# An antibody against a Streptomyces DUF5133 protein

An aspartate in a loop of the target, a DUF5133 domain-containing protein from Streptomyces, drew several hydrogen bonds from the starting antibody's heavy chain. The light chain met an acidic helix nearby. All structures and changes in binding described here came from computation, not experiment.

Target: MLHPAEKTLRLLLARYADARAQHETAPTPATREAVEDLAYTLCVTTDTRSLTEALSAADRMLERHVTQRKHGTRRGRAHGATAAV

Starting antibody Fv: VH: EVQLLESGGGLVQPGGSLRLSCAASGFTFSKYTMSWVRQAPGKGLEWVSSIGYNGGSTYYADSVKGRFTISRDNSKNTLYLQMNSLRAEDTAVYYCARVYIDLLYNTHYMDVWGQGTTVTVSS VL: QAVLTQPASLSASPGASASLTCTLRSGISVGRYYIYWYQQKPGSPPQYLLRYKSDSDKQQGSGVPSRFSGSKDASANAGILLISGLQSEDEADYYCMIRRGADAVFGGGTKLTVL

In silico complex, binder last:
């Protein structure tokens, strides 16, 4: 079972929140596209069918990373093309 | 060596169905997003469909949405494309492609391609 | 208007350079995107060449000769594939691609002839 690195997942969630806030404040075609691109990346990262499911899955993945840090070291894996898996 | 080998192409009448397969080897199939890309005779490349590494997410081009279904069997290292309600404009070589995704840079591209399988939809 | 526009053909001499353009539709800024490039020789599947977003954010495909490089012309809203020191084996079709959400959007392709 492979999960994205905690740092990567937190960065993606922060980018999504920022893009969403910018779009809600001043909607343009460019801000909509930024939100849609990050939503897609979250869905791919979590292998889910919707943003709602992706956010829920991301929360569970973050909980696993926190738990693993508290109980000791798990093998980390360098993330490249296949980081989503 | 990383290899992708498509099969299941053929001649079919409009309204018919075909199921394409893509056998993967030389890499851990269950780690990768996979895509189908097609090329009509004498034409350019057109993305058709993609599927996430464990089949949880699926995506389709508007031109095939509702008619085609992408799936995978990770225990058999195989990608599938079920094509229903086929039309003449679906005539193409269909390529299986492995997708390289780097989440840190948000990059997404087809880094390995199969040889293709030919689908001809004709009366 | 097509999302990505490529000239249908281009010719250049052996040893010269070829500059293949990929122009994005008005309203889609080239600065926001990685431009991905693929080579396809007759009878063969496409092969990934490289991607380019900026000089500090680019990547050469495995085994792709360094004479292939990417850049952008912001004033033309275009990605560019530069092939220097042209060889006869560079004769092929070249496709650009961008990702818009789930969509992998390809240009129409440029046939490069090496005379």
């Amino acid at each position: 079972m492979l999960h994205p690195a905690e740092k990567t997942l937190r960065l993606l969630l922060a980018r999504y929140a920022d893009a969403r806030a910018q779009h809600e404040t001043a909607p343009t075609p460019a801000t909509r596209e930024a939100v849609e691109d990050l939503a897609y990346t979250l869905c791919v990262t979590t292998d889910t069918r919707s943003l709602t499911e992706a956010l829920s899955a991301a929360d569970r993945m973050l909980e696993r990373h926190v738990t693993q840090r508290k109980h000791g070291t798990r093998r980390g894996r360098a993330h490249g093309a296949t980081a989503a898996v | 060596e990383v290899q992708l080998l498509e099969s299941g192409g053929g001649l079919v009448q409009p309204g018919g169905s075909l199921r394409l397969s893509c056998a993967a080897s030389g890499f851990t199939f269950s780690k990768y997003t996979m895509s189908w890309v097609r090329q009509a005779p004498g034409k350019g490349l057109e993305w058709v469909s993609s599927i996430g590494y464990n089949g949880g997410s699926t995506y389709y081009a508007d031109s095939v949405k509702g008619r085609f279904t992408i799936s995978r069997d990770n225990s058999k290292n195989t990608l599938y494309l079920q094509m229903n309600s086929l039309r003449a404009e679906d005539t193409a070589v269909y390529y299986c492609a492995r997708v390289y995704i780097d989440l840190l840079y948000n990059t997404h591209y087809m880094d390995v391609w199969g040889q293709g399988t030919t689908v001809t939809v004709s009366s | 208007q097509a999302v990505l526009t490529q000239p249908a053909s281009l010719s250049a001499s052996p040893g010269a350079s070829a500059s293949l353009t990929c122009t994005l539709r008005s309203g889609i800024s080239v600065g926001r995107y990685y431009i991905y490039w693929y080579q396809q020789k007759p009878g063969s599947p496409p092969q990934y060449l490289l991607r380019y977003k900026s000089d500090s954010d680019k990547q050469q495909g495995s085994g792709v000769p360094s004479r292939f490089s990417g850049s952008k012309d912001a004033s033309a809203n275009a990605g560019i594939l530069l092939i220097s020191g042209l060889q006869s084996e560079d004769e092929a079709d070249y496709y650009c691609m961008i990702r818009r959400g789930a969509d992998a959007v390809f240009g129409g392709g440029t046939k490069l002839t090496v005379l």

Residues are numbered sequentially along each chain, not by an antibody scheme. Each step altered the template, the best design up to that point, and its swaps were carried forward only where stated.

## The acidic helix and the Asp47 loop

Step 1, heavy-chain Tyr100Arg with light-chain Tyr33His, scored about level with the template. The histidine only grazed target Glu33, which the tyrosine had hydrogen-bonded, suggesting that this bond was dispensable. Heavy-chain position 100 had no stable contact before or after.

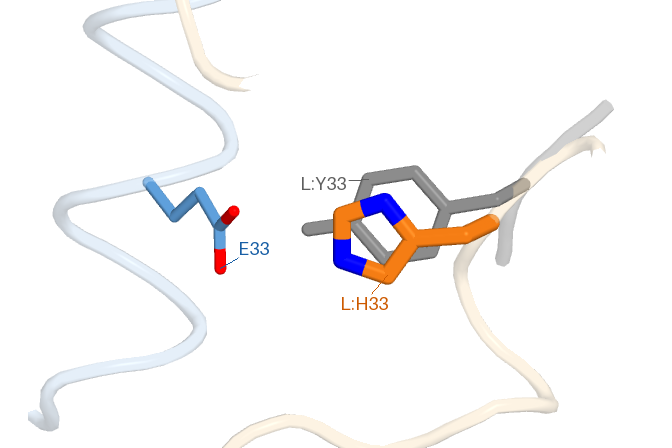
Light-chain Tyr33His beside target Glu33, with the old side chain gray, the new orange and the target blue. The close-ups each come from a single predicted structure, whose polar contacts are dashed; only those that persist from model to model count as bonds in the text.

Step 2, heavy-chain Gly56Leu and Tyr59Met, gave a poorer predicted binder. Leucine rested against target Asp47 but lacked glycine's backbone bond to target Arg49, and heavy-chain Ser57 lost a hydrogen bond to Asp47. Methionine still touched target Tyr40, perhaps less snugly than a flat ring.

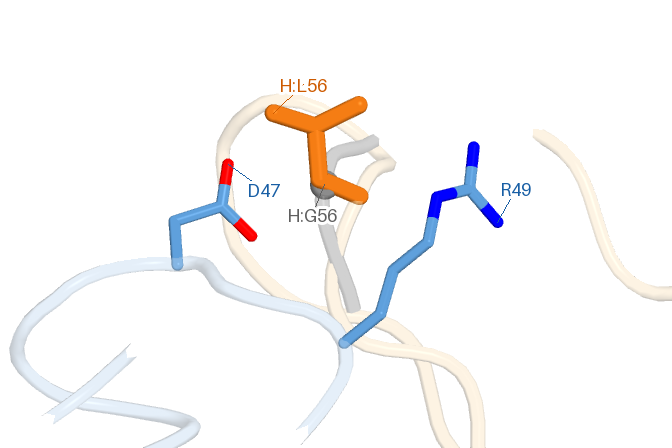
Heavy-chain Gly56Leu with target Asp47 and Arg49.

Step 3, heavy-chain Asn54Leu and Gly56Arg, left predicted binding about unchanged. Both positions kept their backbone bonds to the loop. Arginine formed a salt bridge with target Glu53 but approached the positive target Arg49, so attraction and repulsion may have cancelled.

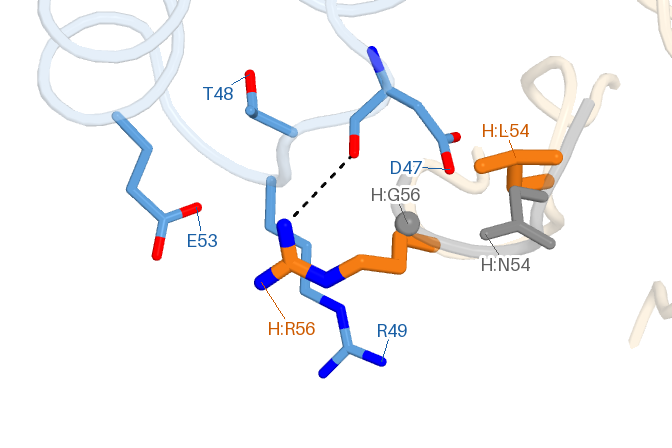
Heavy-chain Asn54Leu and Gly56Arg with target Asp47, Arg49 and Glu53.

Step 4, heavy-chain Tyr53Leu and Leu103Gln with light-chain Arg99Phe, scored far below the template. The original residues had lain against target Asp47, Thr8 and Thr45, and Tyr40, respectively. The new complex could not be modelled reliably, leaving the cause unresolved.

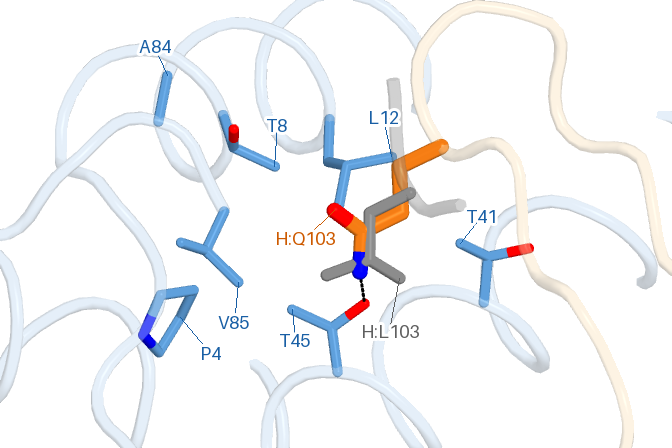
Heavy-chain Leu103Gln with target Thr8, Leu12 and Thr45.

Step 5, heavy-chain Leu104Ala with light-chain Gly101Ala, gave a better predicted binder and became the template. The leucine had only brushed target Thr8, Leu11 and Arg15, whereas its replacement bonded to Arg15 through the backbone, possibly because a smaller side chain allowed a closer approach. The light-chain alanine retained a backbone bond to target Asp37. Neither swap was tested alone.

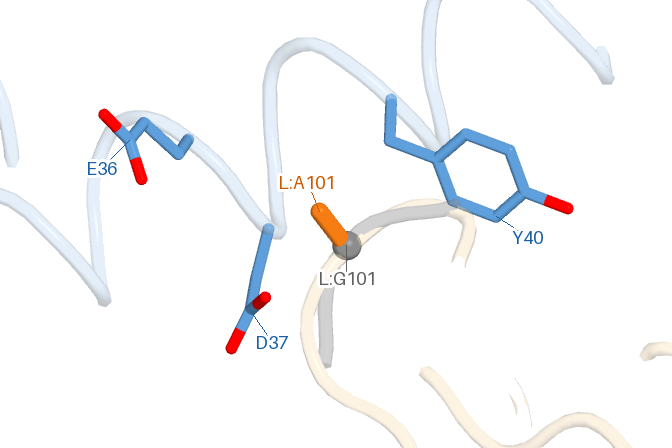
Light-chain Gly101Ala with target Glu36, Asp37 and Tyr40.

Step 6, heavy-chain Tyr53Arg with light-chain Arg32Ser and Ala101His, scored below the template. Histidine added hydrogen bonds to target Glu33 and Glu36, while serine scarcely reached the helix. The new arginine gave up tyrosine's packing against target Met1, Leu2 and Asp47, a loss that may have outweighed the added bonds.

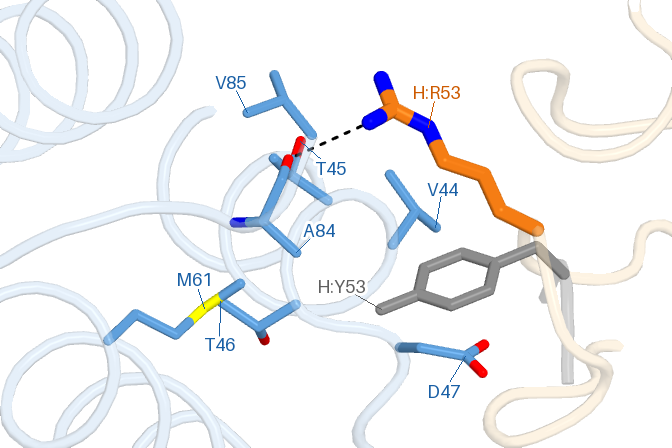
Heavy-chain Tyr53Arg with target Val44, Thr45 and Asp47.

Step 7, heavy-chain Gly56Ser with light-chain Arg32Tyr, scored above the template, and both swaps were kept. Serine preserved glycine's backbone bonds and added a hydrogen bond to target Asp47, although heavy-chain Ser57 lost one. Where arginine had skimmed the helix, tyrosine lay against target Glu33 and Ala34 and hydrogen-bonded to Asp37. Hydroxyls are good partners for carboxylates, so either swap could have helped.

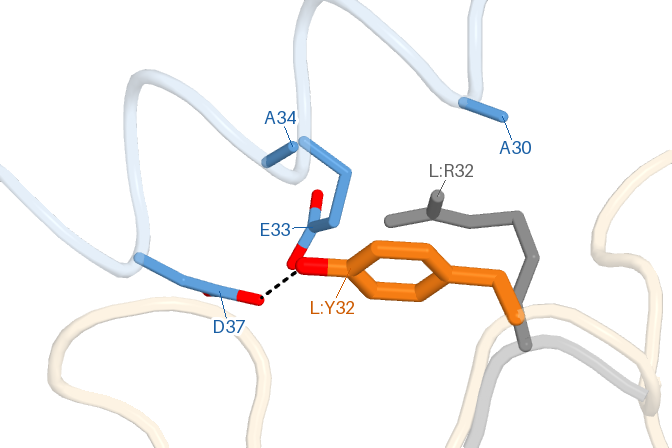
Light-chain Arg32Tyr with target Glu33, Ala34 and Asp37.

## The heavy chain from target Tyr40 to Arg49

Step 8, heavy-chain Val99Trp, Tyr105Gln and His108Tyr, produced a much poorer predicted binder. The new tyrosine kept histidine's hydrogen bond to target Thr41 but not its packing against Tyr40 and Thr41. Glutamine lost a faint contact with target Arg15. Tryptophan, like valine, made no lasting target contact, though its bulk may have disturbed the antibody loop.

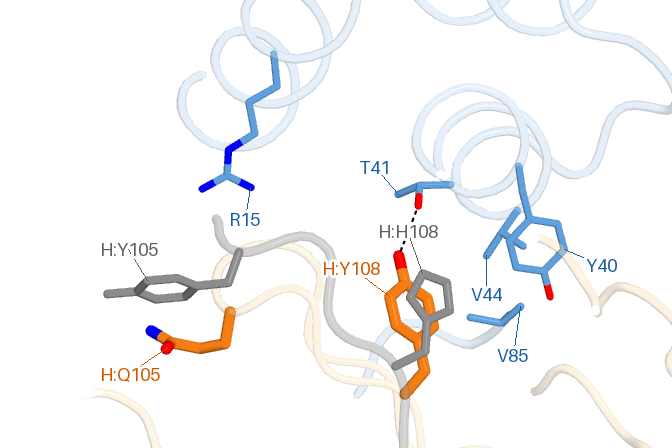
Heavy-chain His108Tyr and Tyr105Gln with target Arg15, Tyr40 and Thr41.

Step 9, heavy-chain Ser57His and Leu103Glu, scored far below the template. No dependable arrangement of the complex emerged. Serine had bonded to target Asp47 and Thr48, and leucine had covered target Thr8, so crowding at the loop or burial of a charge were plausible causes.

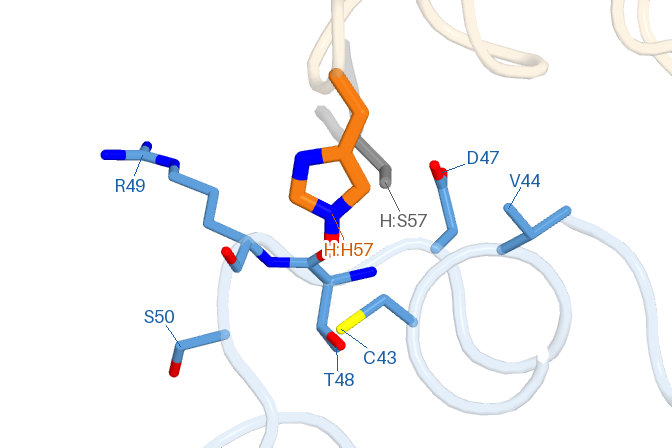
Heavy-chain Ser57His with target Asp47 and Thr48.

Step 10, heavy-chain Tyr59Phe and Tyr100Phe, roughly matched the template. The ring at 59 still sat against target Tyr40 and Val44, and position 100 remained disengaged. Neither hydroxyl appeared necessary.

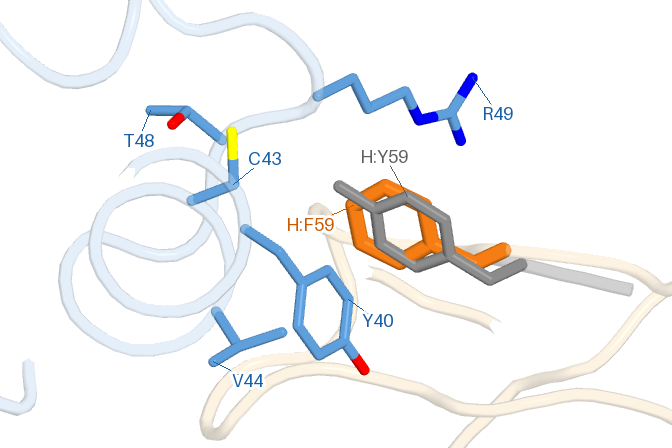
Heavy-chain Tyr59Phe with target Tyr40 and Val44.

Step 11, heavy-chain Ser57Leu and Tyr59Met, yielded a poorer predicted binder. Leucine packed against target Cys43, Val44 and Thr48 but could not replace serine's bond to the Thr48 backbone. Methionine left Val44 and hardly reached target Tyr40. Together with steps 2 and 10, this suggested a preference for a ring at 59, though methionine was never tried alone.

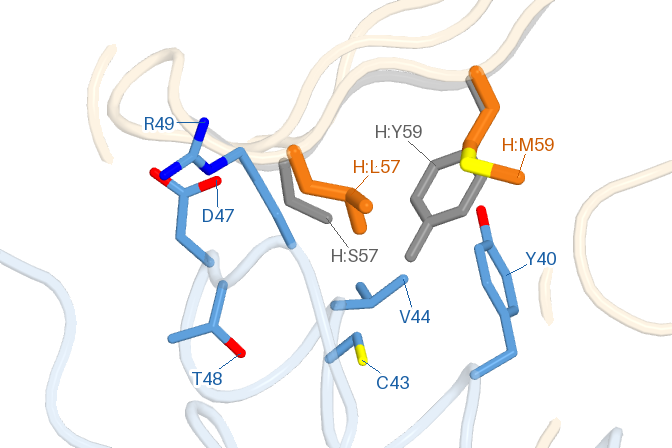
Heavy-chain Ser57Leu and Tyr59Met with target Tyr40, Val44 and Thr48.

Step 12, heavy-chain Thr33Asp, Ser56Met and Ser57Trp, scored far below the template. Threonine had touched target Val44, and both serines had bonded to target Asp47. The variant could not be placed with confidence, so charge beside the valine and bulk against the loop remained only possible explanations.

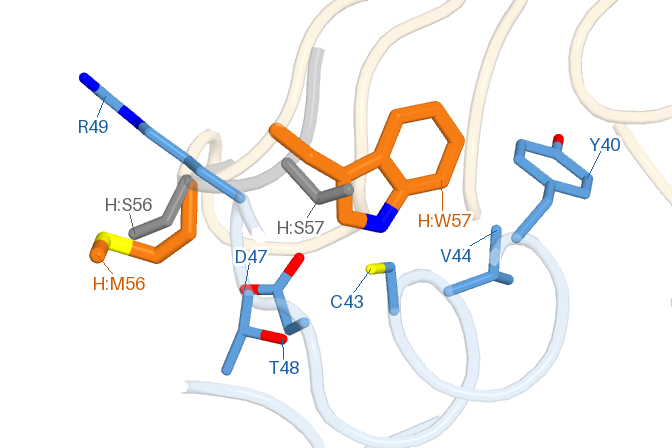
Heavy-chain Ser56Met and Ser57Trp with target Val44, Asp47 and Arg49.

Step 13, heavy-chain Ser56Arg, Ser57Gly and Asn106Gly, gave a much poorer predicted binder. The serines' side-chain bonds to target Asp47 and Thr48 vanished, as did asparagine's contacts with target Leu38 and Thr41. Heavy-chain His108 also let go of Thr41. Since arginine at 56 had been tolerated in step 3, the glycines were the likelier cause.

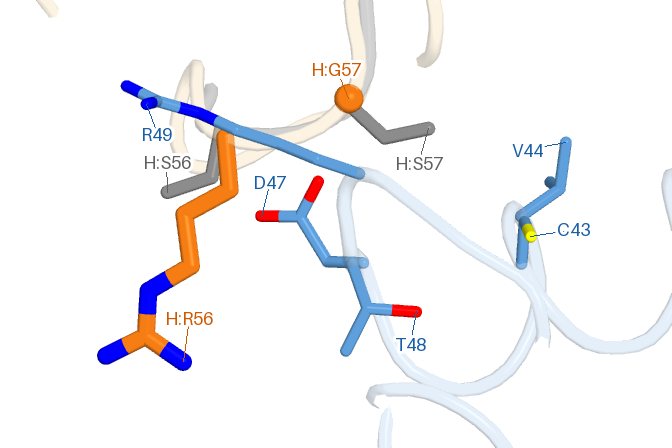
Heavy-chain Ser56Arg and Ser57Gly with target Asp47, Thr48 and Arg49.

## The flanks at target Asp47 and Glu33

Step 14, heavy-chain Asn54Gly, Tyr100Lys and Tyr105Asn, scored above the template and replaced it. Local contacts explained little: glycine kept the backbone bond to target Asp47, lysine found no stable partner, and position 105 still grazed target Arg15. Elsewhere, heavy-chain Tyr53 and Asn106 gained bonds to the backbone of target Val44 and Asp37, respectively, suggesting that the antibody loops had settled more closely.

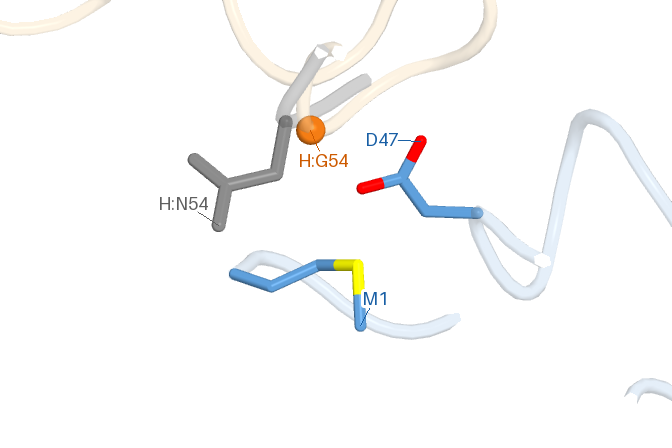
Heavy-chain Asn54Gly with target Met1 and Asp47.

Step 15, heavy-chain Gly54Lys and Asn105Tyr with light-chain Arg100Tyr, made a much poorer predicted binder. Lysine retained the backbone bond to target Asp47, and position 105 stayed peripheral. The light-chain tyrosine touched target Glu33 but could not reproduce arginine's salt bridge, probably a costly loss on so acidic a helix.

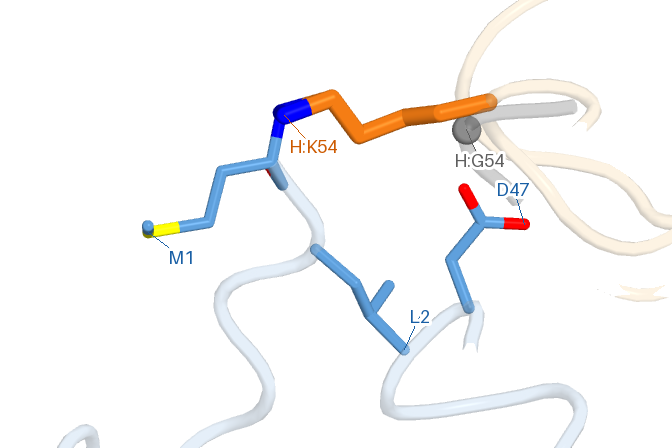
Heavy-chain Gly54Lys with target Met1, Leu2 and Asp47.

Step 16, heavy-chain Asn105Tyr with light-chain Tyr32Arg, scored below the template. Arginine kept contact with target Ala30 but lost the ring's packing against Glu33 and Ala34 and its bond to Asp37, so positive charge alone seemed insufficient. As in step 15, tyrosine at 105 coincided with heavy-chain Asn106 losing its bond to target Asp37.

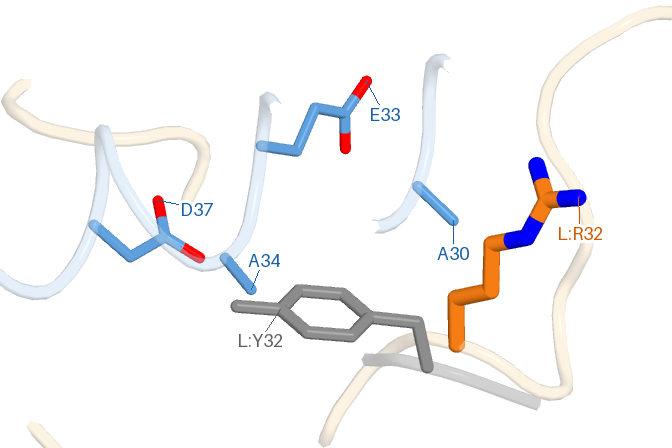
Light-chain Tyr32Arg with target Ala30, Glu33, Ala34 and Asp37.

Step 17, heavy-chain Ser57Phe and Thr58Glu, gave a poorer predicted binder. Glutamate turned a glancing contact with target Arg49 into a salt bridge. Phenylalanine, however, traded serine's hydrogen bonds to target Asp47 and Thr48 for packing, which apparently cost more than the bridge repaid.

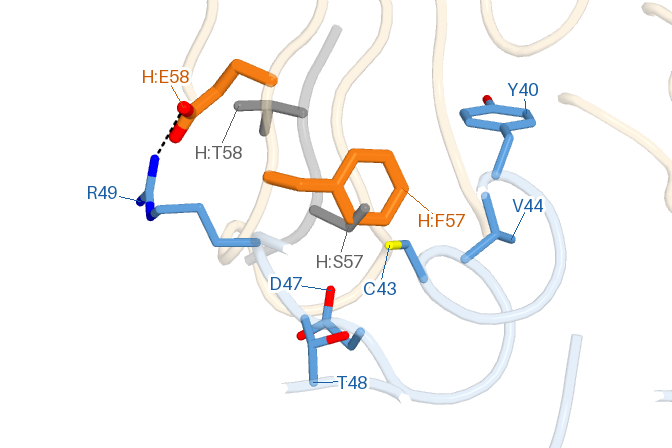
Heavy-chain Ser57Phe and Thr58Glu with target Asp47, Thr48 and Arg49.

Step 18, heavy-chain Gly54Glu with light-chain Ala102Lys, scored on a par with the template. Glutamate kept the backbone bond to target Asp47, and lysine, like alanine, touched target Tyr40. Neither contact seemed to require the original side chain.

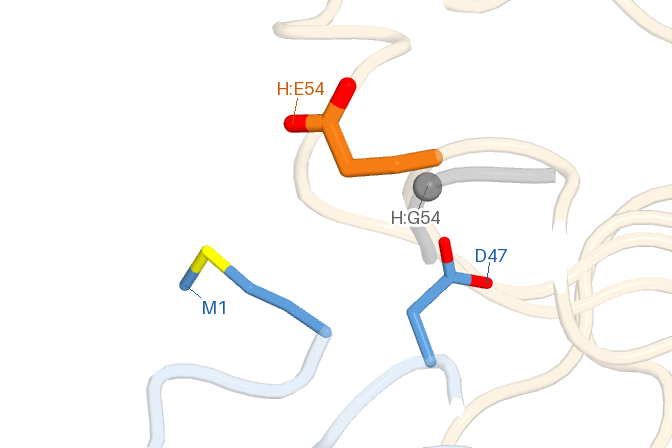
Heavy-chain Gly54Glu with target Met1 and Asp47.

## The whole interface

The best design came from step 14 and was a far better predicted binder than the start, with a confidently modelled interface. It carried heavy-chain Asn54Gly, Gly56Ser, Tyr100Lys, Leu104Ala and Tyr105Asn, plus light-chain Arg32Tyr and Gly101Ala.

Final design: VH: EVQLLESGGGLVQPGGSLRLSCAASGFTFSKYTMSWVRQAPGKGLEWVSSIGYGGSSTYYADSVKGRFTISRDNSKNTLYLQMNSLRAEDTAVYYCARVKIDLANNTHYMDVWGQGTTVTVSS VL: QAVLTQPASLSASPGASASLTCTLRSGISVGYYYIYWYQQKPGSPPQYLLRYKSDSDKQQGSGVPSRFSGSKDASANAGILLISGLQSEDEADYYCMIRRAADAVFGGGTKLTVL

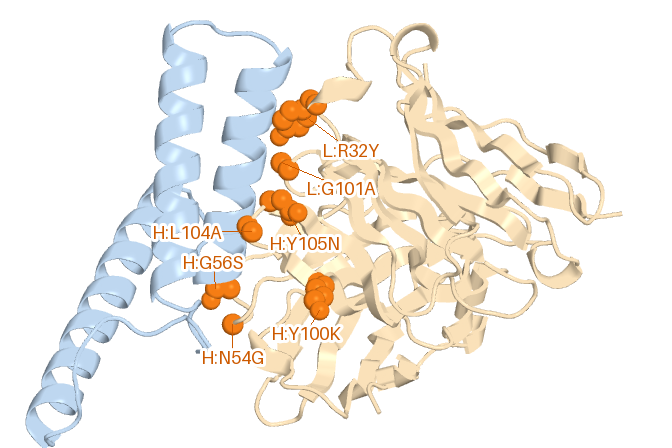
The final complex, with the target pale blue, the antibody pale orange and side chains changed from the start as orange spheres.

Because swaps always came in groups, single-position preferences remained inferences. At the target's Asp47 loop, the predictions favored backbone hydrogen bonds from heavy-chain positions 54 to 57, with small hydroxyl side chains at 56 and 57 and more freedom at 54. Around target Tyr40 to Thr45, they favored heavy-chain rings at 53 and 59, with Asn106 and His108 bonding to target Thr41. Hydrophobic heavy-chain Leu103 and small Ala104 suited the helix bearing target Thr8, Leu12 and Arg15. On the acidic helix, the favored light-chain partners were Tyr32 for packing and hydrogen bonding, Arg100 for its salt bridge, and Ala101 for its backbone bonds.

The predictions disfavored every design that replaced heavy-chain Tyr53, Ser57 or Leu103, put methionine at heavy-chain 59, loosened the hold on target Thr41, or removed the salt bridge to target Glu33. Contacts added elsewhere did not make up for those changes.